The target was a RelE/ParE family toxin from Sedimentibacter sp., part of a type II toxin-antitoxin system. The site combined a lysine-rich strand near the N-terminus with helices bearing both hydrophobic and basic side chains.

The target sequence was: MTMKISILRLAKDDLKEIHIHLSGFGEKPSEKFRESFKKFCTNVKDNPPMYGQYKYNPVYRKAVILYDYLIFYQVDEDNNTVKIYRVLHGKRNTENFI

The starting binder was an antibody Fv: VH: QVQLLESGGKLVKPGGSLRLSCAASGFTFSKYPMIWIRQAPGKGLEWISYINSDGSTTIYADSLMGRFTISRDNAKNSLYLQMNSLRTEDTAVYYCARDDYYDDDEVSLGPYFEHWGQGTLVTVSS VL: DIVMTQSPLSLPVTPGEPASISCRSSQSLLGLDLLTYLEWYLQKPGQSPQLLIYLLFLLLSGVPDRFSGSGSGTDFTLKISRVEAEDAGVYYCMQSLDDRFTFGGGTKVEIK

Its heavy and light chain residues are prefixed H: and L: and numbered sequentially along each chain, while target residues have no prefix. All structures, and all verdicts on binding, were computed rather than measured.

The first candidate swapped E to L at position H:106, in CDR-H3, where the glutamate only grazed L8. Here the swap kept predicted binding steady, and it was not adopted. Leucine also just brushed L8, probably too lightly for its hydrophobicity to matter.

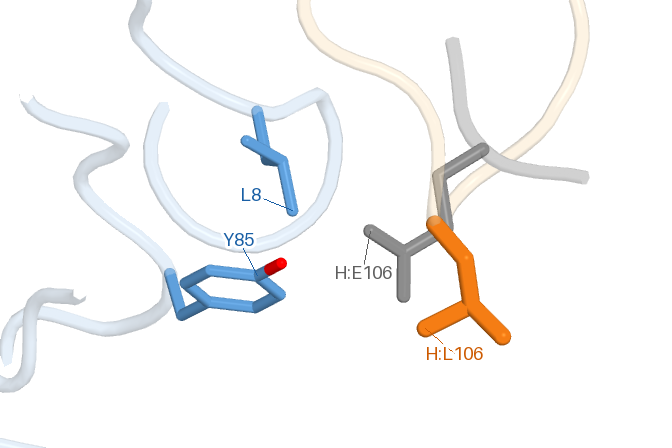
E to L at H:106 near L8 and Y85, with the old side chain gray, the new one orange and target residues blue. Only one of the repeated predictions is pictured each time, with dashes for its possible hydrogen bonds; a bond that most other predictions lack is treated as absent in the text.

The next candidate combined Y to N at position H:102, which had no lasting contact, with G to D at position L:31, which skimmed H19. In summary, the pair was a predicted improvement and became the working design. Neither new residue held the target, but H:Y101 now lay against R9 and H:P111 against K4, while L:L58 left C41. The benefit may have been indirect, through loop shape or a charge better suited to this basic surface.

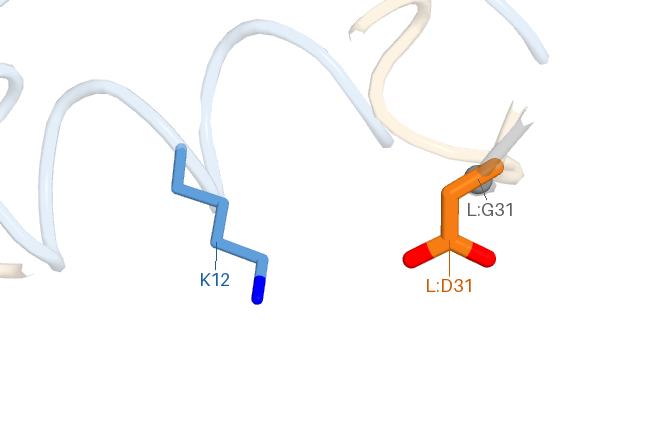
G to D at L:31, with K12.

Then came Y to N at position H:101, V to P at position H:107 and L to F at position L:34. The tyrosine had hydrogen-bonded to R9, the valine had grazed L8, and the CDR-L1 leucine had rested on H19, F33 and R34. Introduced into this binder, the set was neutral for predicted binding and was left behind. Phenylalanine reached further, to L15, I18 and S30, and proline made a backbone hydrogen bond with R9. Asparagine nearly let go of R9, however, and neighboring contacts with K12 and L15 disappeared, so gains and losses may have cancelled.

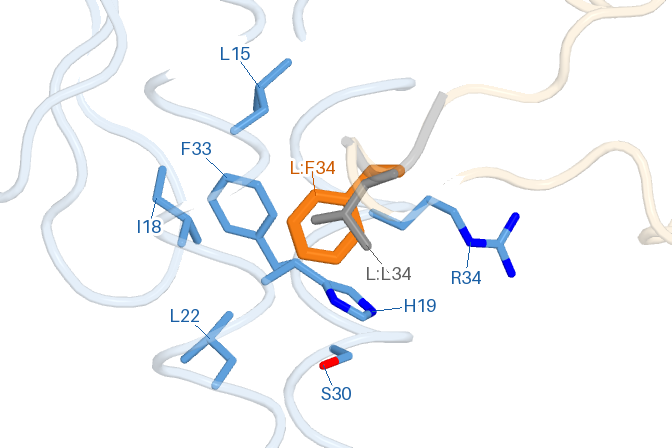
L to F at L:34, with L15, I18, H19, L22, S30, F33 and R34.

Another candidate repeated V to P at position H:107 and L to F at position L:34, from the same starting contacts, alongside Y to I at position H:112, which lay clear of the target. Compared with the working design, it showed a predicted gain in affinity, and all three swaps were kept. The ring again spread across the helices, proline again held R9, and the L:L59 backbone bonded to K45. Isoleucine made no steady contact, so the difference from the previous candidate could have come from that swap or from keeping H:Y101.

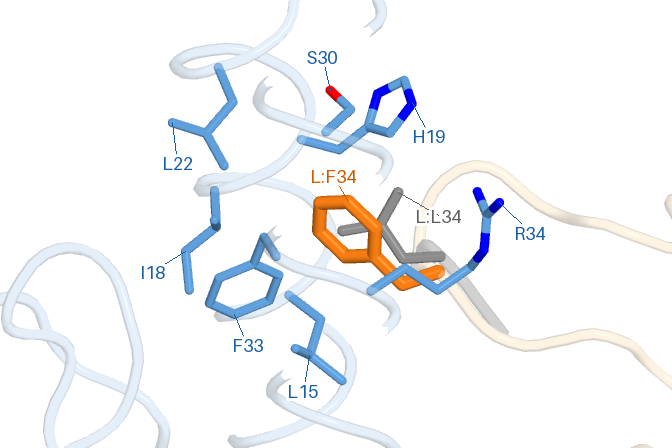
L to F at L:34, among L15, I18, H19, L22, S30, F33 and R34.

Next were D to G at position L:33, L to I at position L:55 and L to I at position L:59. The aspartate had lain against K12 and K16, L:L55 had brushed I7, and L:L59 had the backbone bond to K45. Here the swaps sharply lowered predicted binding, and no reliable bound structure emerged. Removing an acid from between lysines was one plausible cause, though glycine's flexibility or the branched isoleucines could also have disturbed the loops.

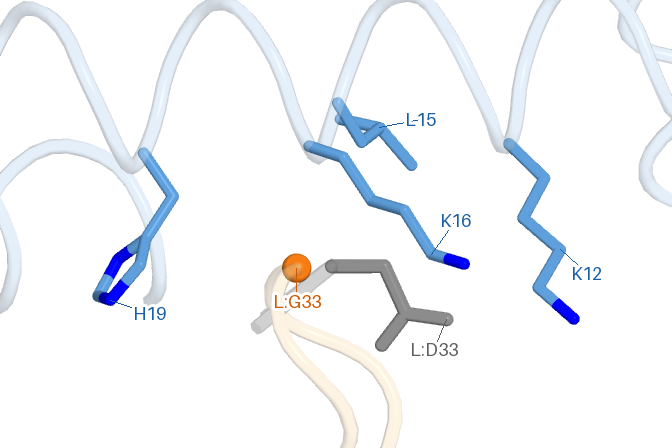
D to G at L:33, with K12, L15, K16 and H19.

The following candidate made P to V at position H:107, S to D at position H:108 and F to L at position L:34. Proline had held R9, serine had rested on L8, and phenylalanine had covered the helical patch. The verdict was a predicted setback. Aspartate formed salt bridges with R9 and K12, but valine lost R9, leucine gave up L15, I18 and S30, and L:Y37 lost its bond to K12. The new charge pairs apparently could not offset those losses.

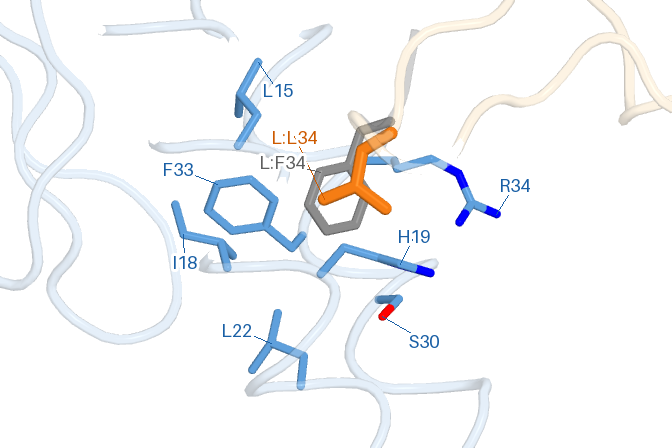
F to L at L:34, with L15, I18, H19, L22, S30, F33 and R34.

After that came F to V at position L:34, on the helical patch, Y to N at position L:37, which bonded to K12, and L to F at position L:58, which touched I5 and K45. Together they were a major setback for predicted binding. With no trustworthy pose, the cause stayed uncertain, though valine and asparagine were probably too short to replace the aromatic contacts.

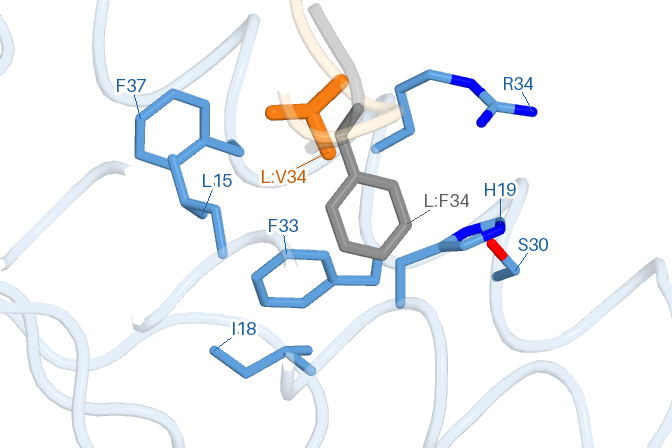
F to V at L:34, with L15, I18, H19, S30, F33, R34 and F37.

In CDR-H3, a candidate made Y to N at position H:101, D to S at position H:104 and L to P at position H:109. Tyrosine had bonded to R9, aspartate had been free of the target, and leucine had paired backbones with I7. Against the working design, this binder gained predicted affinity, and it took over. Proline met R9 and bonded to K12 through its backbone, H:S108 bonded to K12 and the I7 backbone, and H:E106 reached K83. Asparagine only skimmed S6, and the new serine stayed free. Proline lacks a backbone NH and restricts a loop's shape, so it may have helped reseat this one, although no candidate tested it alone.

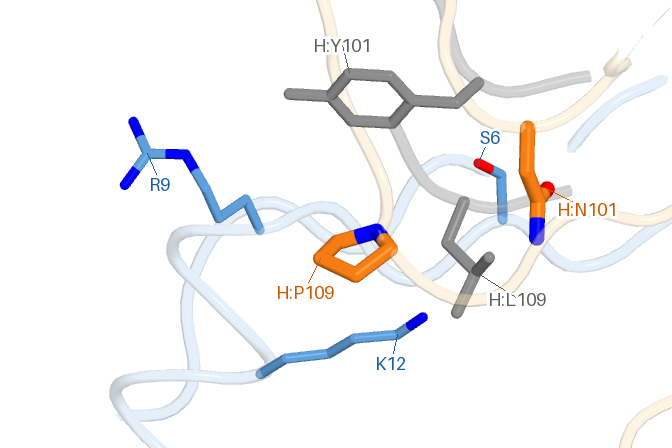
L to P at H:109 and Y to N at H:101, with S6, R9 and K12, the old binder laid onto the new pose.

A single swap followed, L to N at position L:56, a CDR-L2 residue with no stable target contact. Here it raised predicted binding and joined the working design. Asparagine stayed off the target too, but L:F57 gained C41 and T42, and L:L58 regained C41. A polar residue there probably let its hydrophobic neighbors settle against the helix.

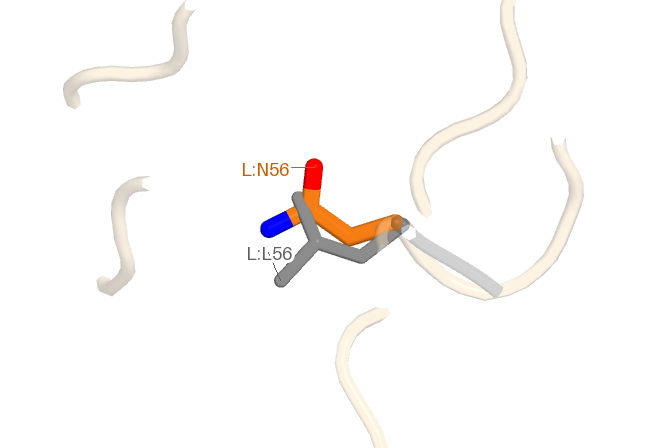
L to N at L:56, with no target residue close enough to be drawn.

The next combination was S to D at position H:108, D to K at position L:33 and F to L at position L:34. Serine had engaged I7 and L8, aspartate K12 and K16, and phenylalanine the helical patch. In sum, this was a severe predicted setback, with no dependable pose. Lysine beside the target's own lysines would likely be repelled, though the other swaps had already appeared in a losing candidate.

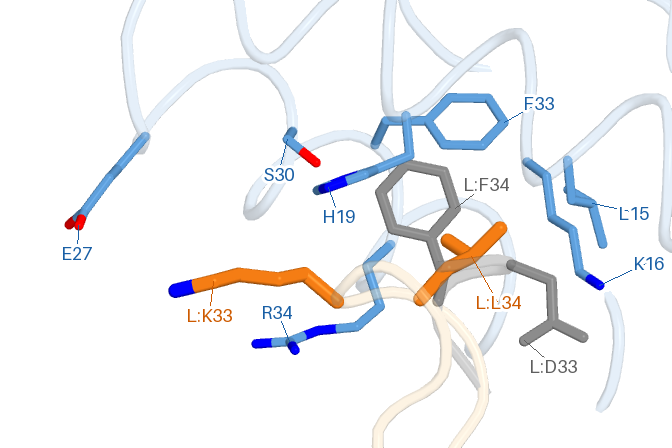
F to L at L:34 and D to K at L:33, with L15, K16, H19, E27, S30, F33 and R34.

Then came D to L at position H:100, E to T at position H:114 and F to I at position L:34. Aspartate had made a backbone hydrogen bond to K4, glutamate a salt bridge with it, and phenylalanine its usual helical contacts. In this binder, the set was a large setback for predicted binding. Leucine merely leaned on K4, threonine lost it, and isoleucine reached F37 but missed I18 and S30. H:E106 also left L8 and K83. Stripping the acids from around K4 plausibly contributed.

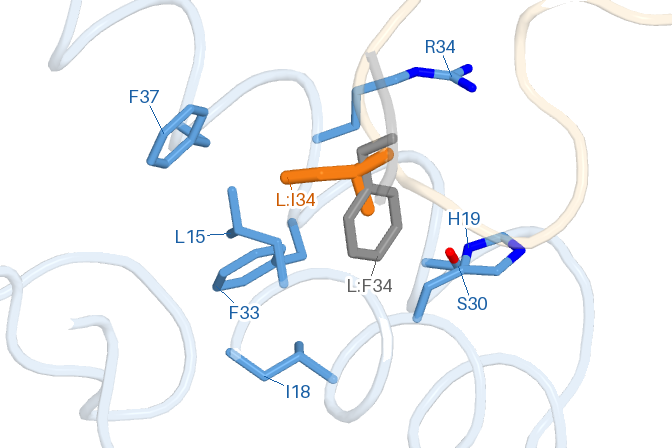
F to I at L:34, with L15, I18, H19, S30, F33, R34 and F37.

Another candidate paired S to D at position H:104, which sat off the target, with F to L at position L:34, on the helical patch. Relative to the working design, it lost predicted affinity. Aspartate only grazed R9, leucine again fell short of L15, I18 and S30, and H:E106 slipped from L8 and K83. Either thinner packing or a shifted CDR-H3 could have been responsible.

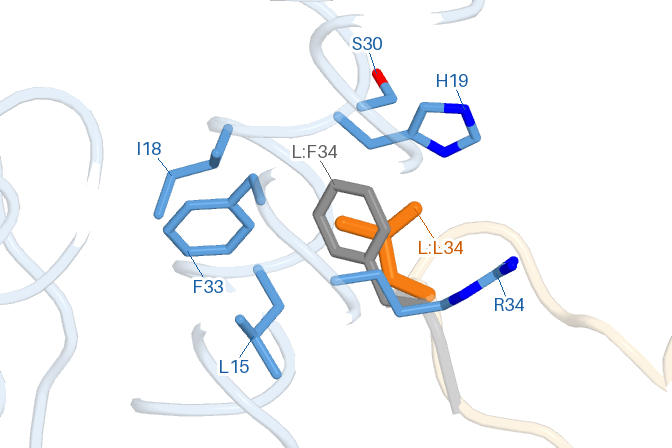
F to L at L:34, with L15, I18, H19, S30, F33 and R34.

In the light chain came L to Y at position L:32, Y to L at position L:54 and L to E at position L:58. L:L32 had a backbone bond to H19, the framework tyrosine lay on K4 and I5 and bonded to the I5 backbone, and L:L58 touched I5, C41 and K45. Here predicted binding fell steeply, and the complex could not be modelled with confidence. Losing the tyrosine hydroxyl and putting a charge against I5 and C41 were both possible causes.

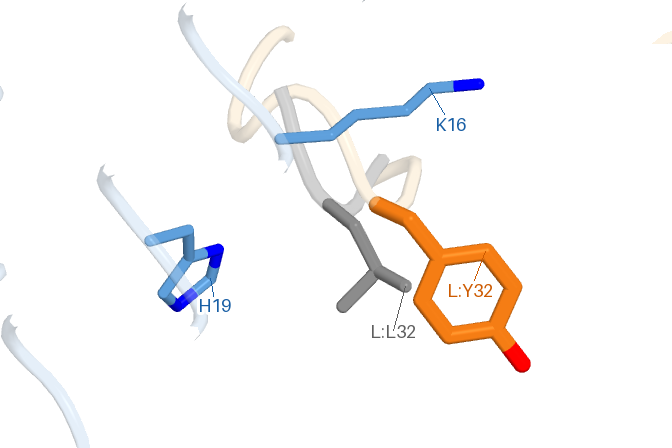
L to Y at L:32, with K16 and H19, the variant laid onto the earlier design's pose.

The next swaps were E to Y at position H:106, L to H at position L:32 and F to Q at position L:34. Glutamate had by now a salt bridge with K83 and a hydrogen bond to Y85, leucine had its bond to H19, and phenylalanine spanned the helices. The result was a predicted setback. Tyrosine found no steady partner, histidine moved to K16, and glutamine bonded to H19 and R34 but abandoned L15, I18 and F33. Its polar bonds seemed a poor trade for the lost packing and salt bridge.

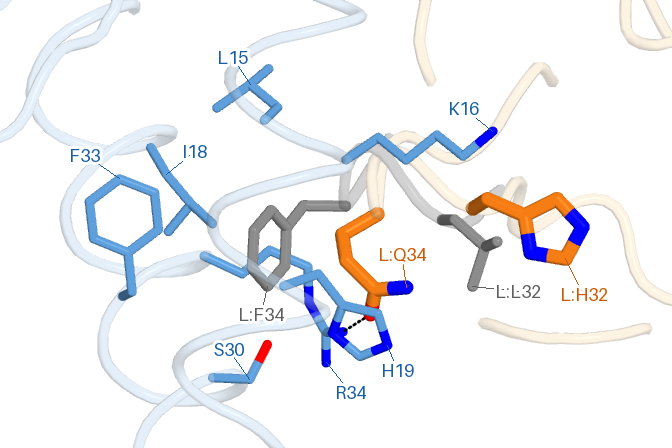
F to Q at L:34 and L to H at L:32, with L15, K16, I18, H19, S30, F33 and R34.

A further candidate made L to F at position L:58, against I5, C41 and K45, and S to W at position L:61, which bonded to the T2 backbone. Introduced together, they were a heavy setback for predicted binding. Phenylalanine lost K45, tryptophan only brushed M1, T2 and N80, and heavy chain contacts with K4, L8 and K83 fell away. The extra bulk may have displaced the binder.

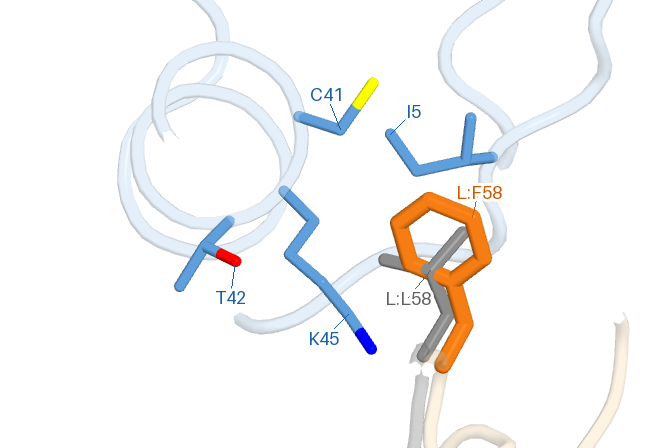
L to F at L:58, with I5, C41, T42 and K45.

The best design overall was the one completed by L to N at position L:56, with a confidently modelled interface and far better predicted binding than the start.

Its sequence was: VH: QVQLLESGGKLVKPGGSLRLSCAASGFTFSKYPMIWIRQAPGKGLEWISYINSDGSTTIYADSLMGRFTISRDNAKNSLYLQMNSLRTEDTAVYYCARDDNNDSDEPSPGPIFEHWGQGTLVTVSS VL: DIVMTQSPLSLPVTPGEPASISCRSSQSLLDLDFLTYLEWYLQKPGQSPQLLIYLNFLLLSGVPDRFSGSGSGTDFTLKISRVEAEDAGVYYCMQSLDDRFTFGGGTKVEIK

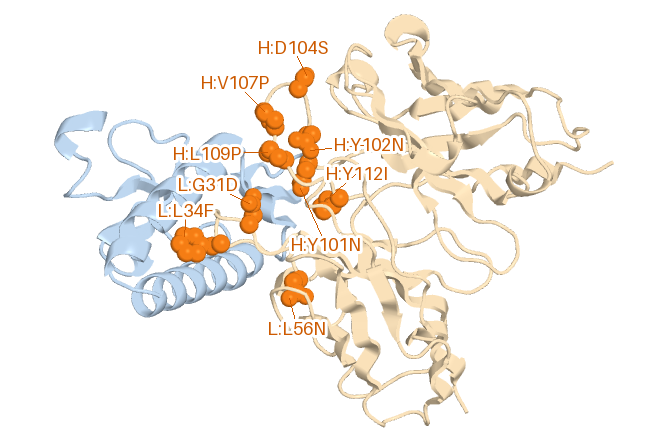
The final complex, with the target pale blue, the binder pale orange and side chains that differ from the start as orange spheres.

Since most swaps came in groups, the lessons for individual positions remained inferences. The predictions favored an aromatic ring at L:34 over the patch around L15, I18 and F33, and acids facing the lysines: L:D33 by K12 and K16, H:D100 and H:E114 by K4, and H:E106 by K83. They favored prolines at H:107 and H:109 flanking H:S108 along I7 to R9, and tyrosines at L:37 and L:54 for hydrogen bonds to K12 and I5. In CDR-L2, they favored a polar L:56, hydrophobic L:F57 and L:L58 against C41, and a small polar L:61. They argued against smaller or polar residues at L:34, removing or reversing those negative charges, and bulk or charge at L:58, as well as a large ring at L:61.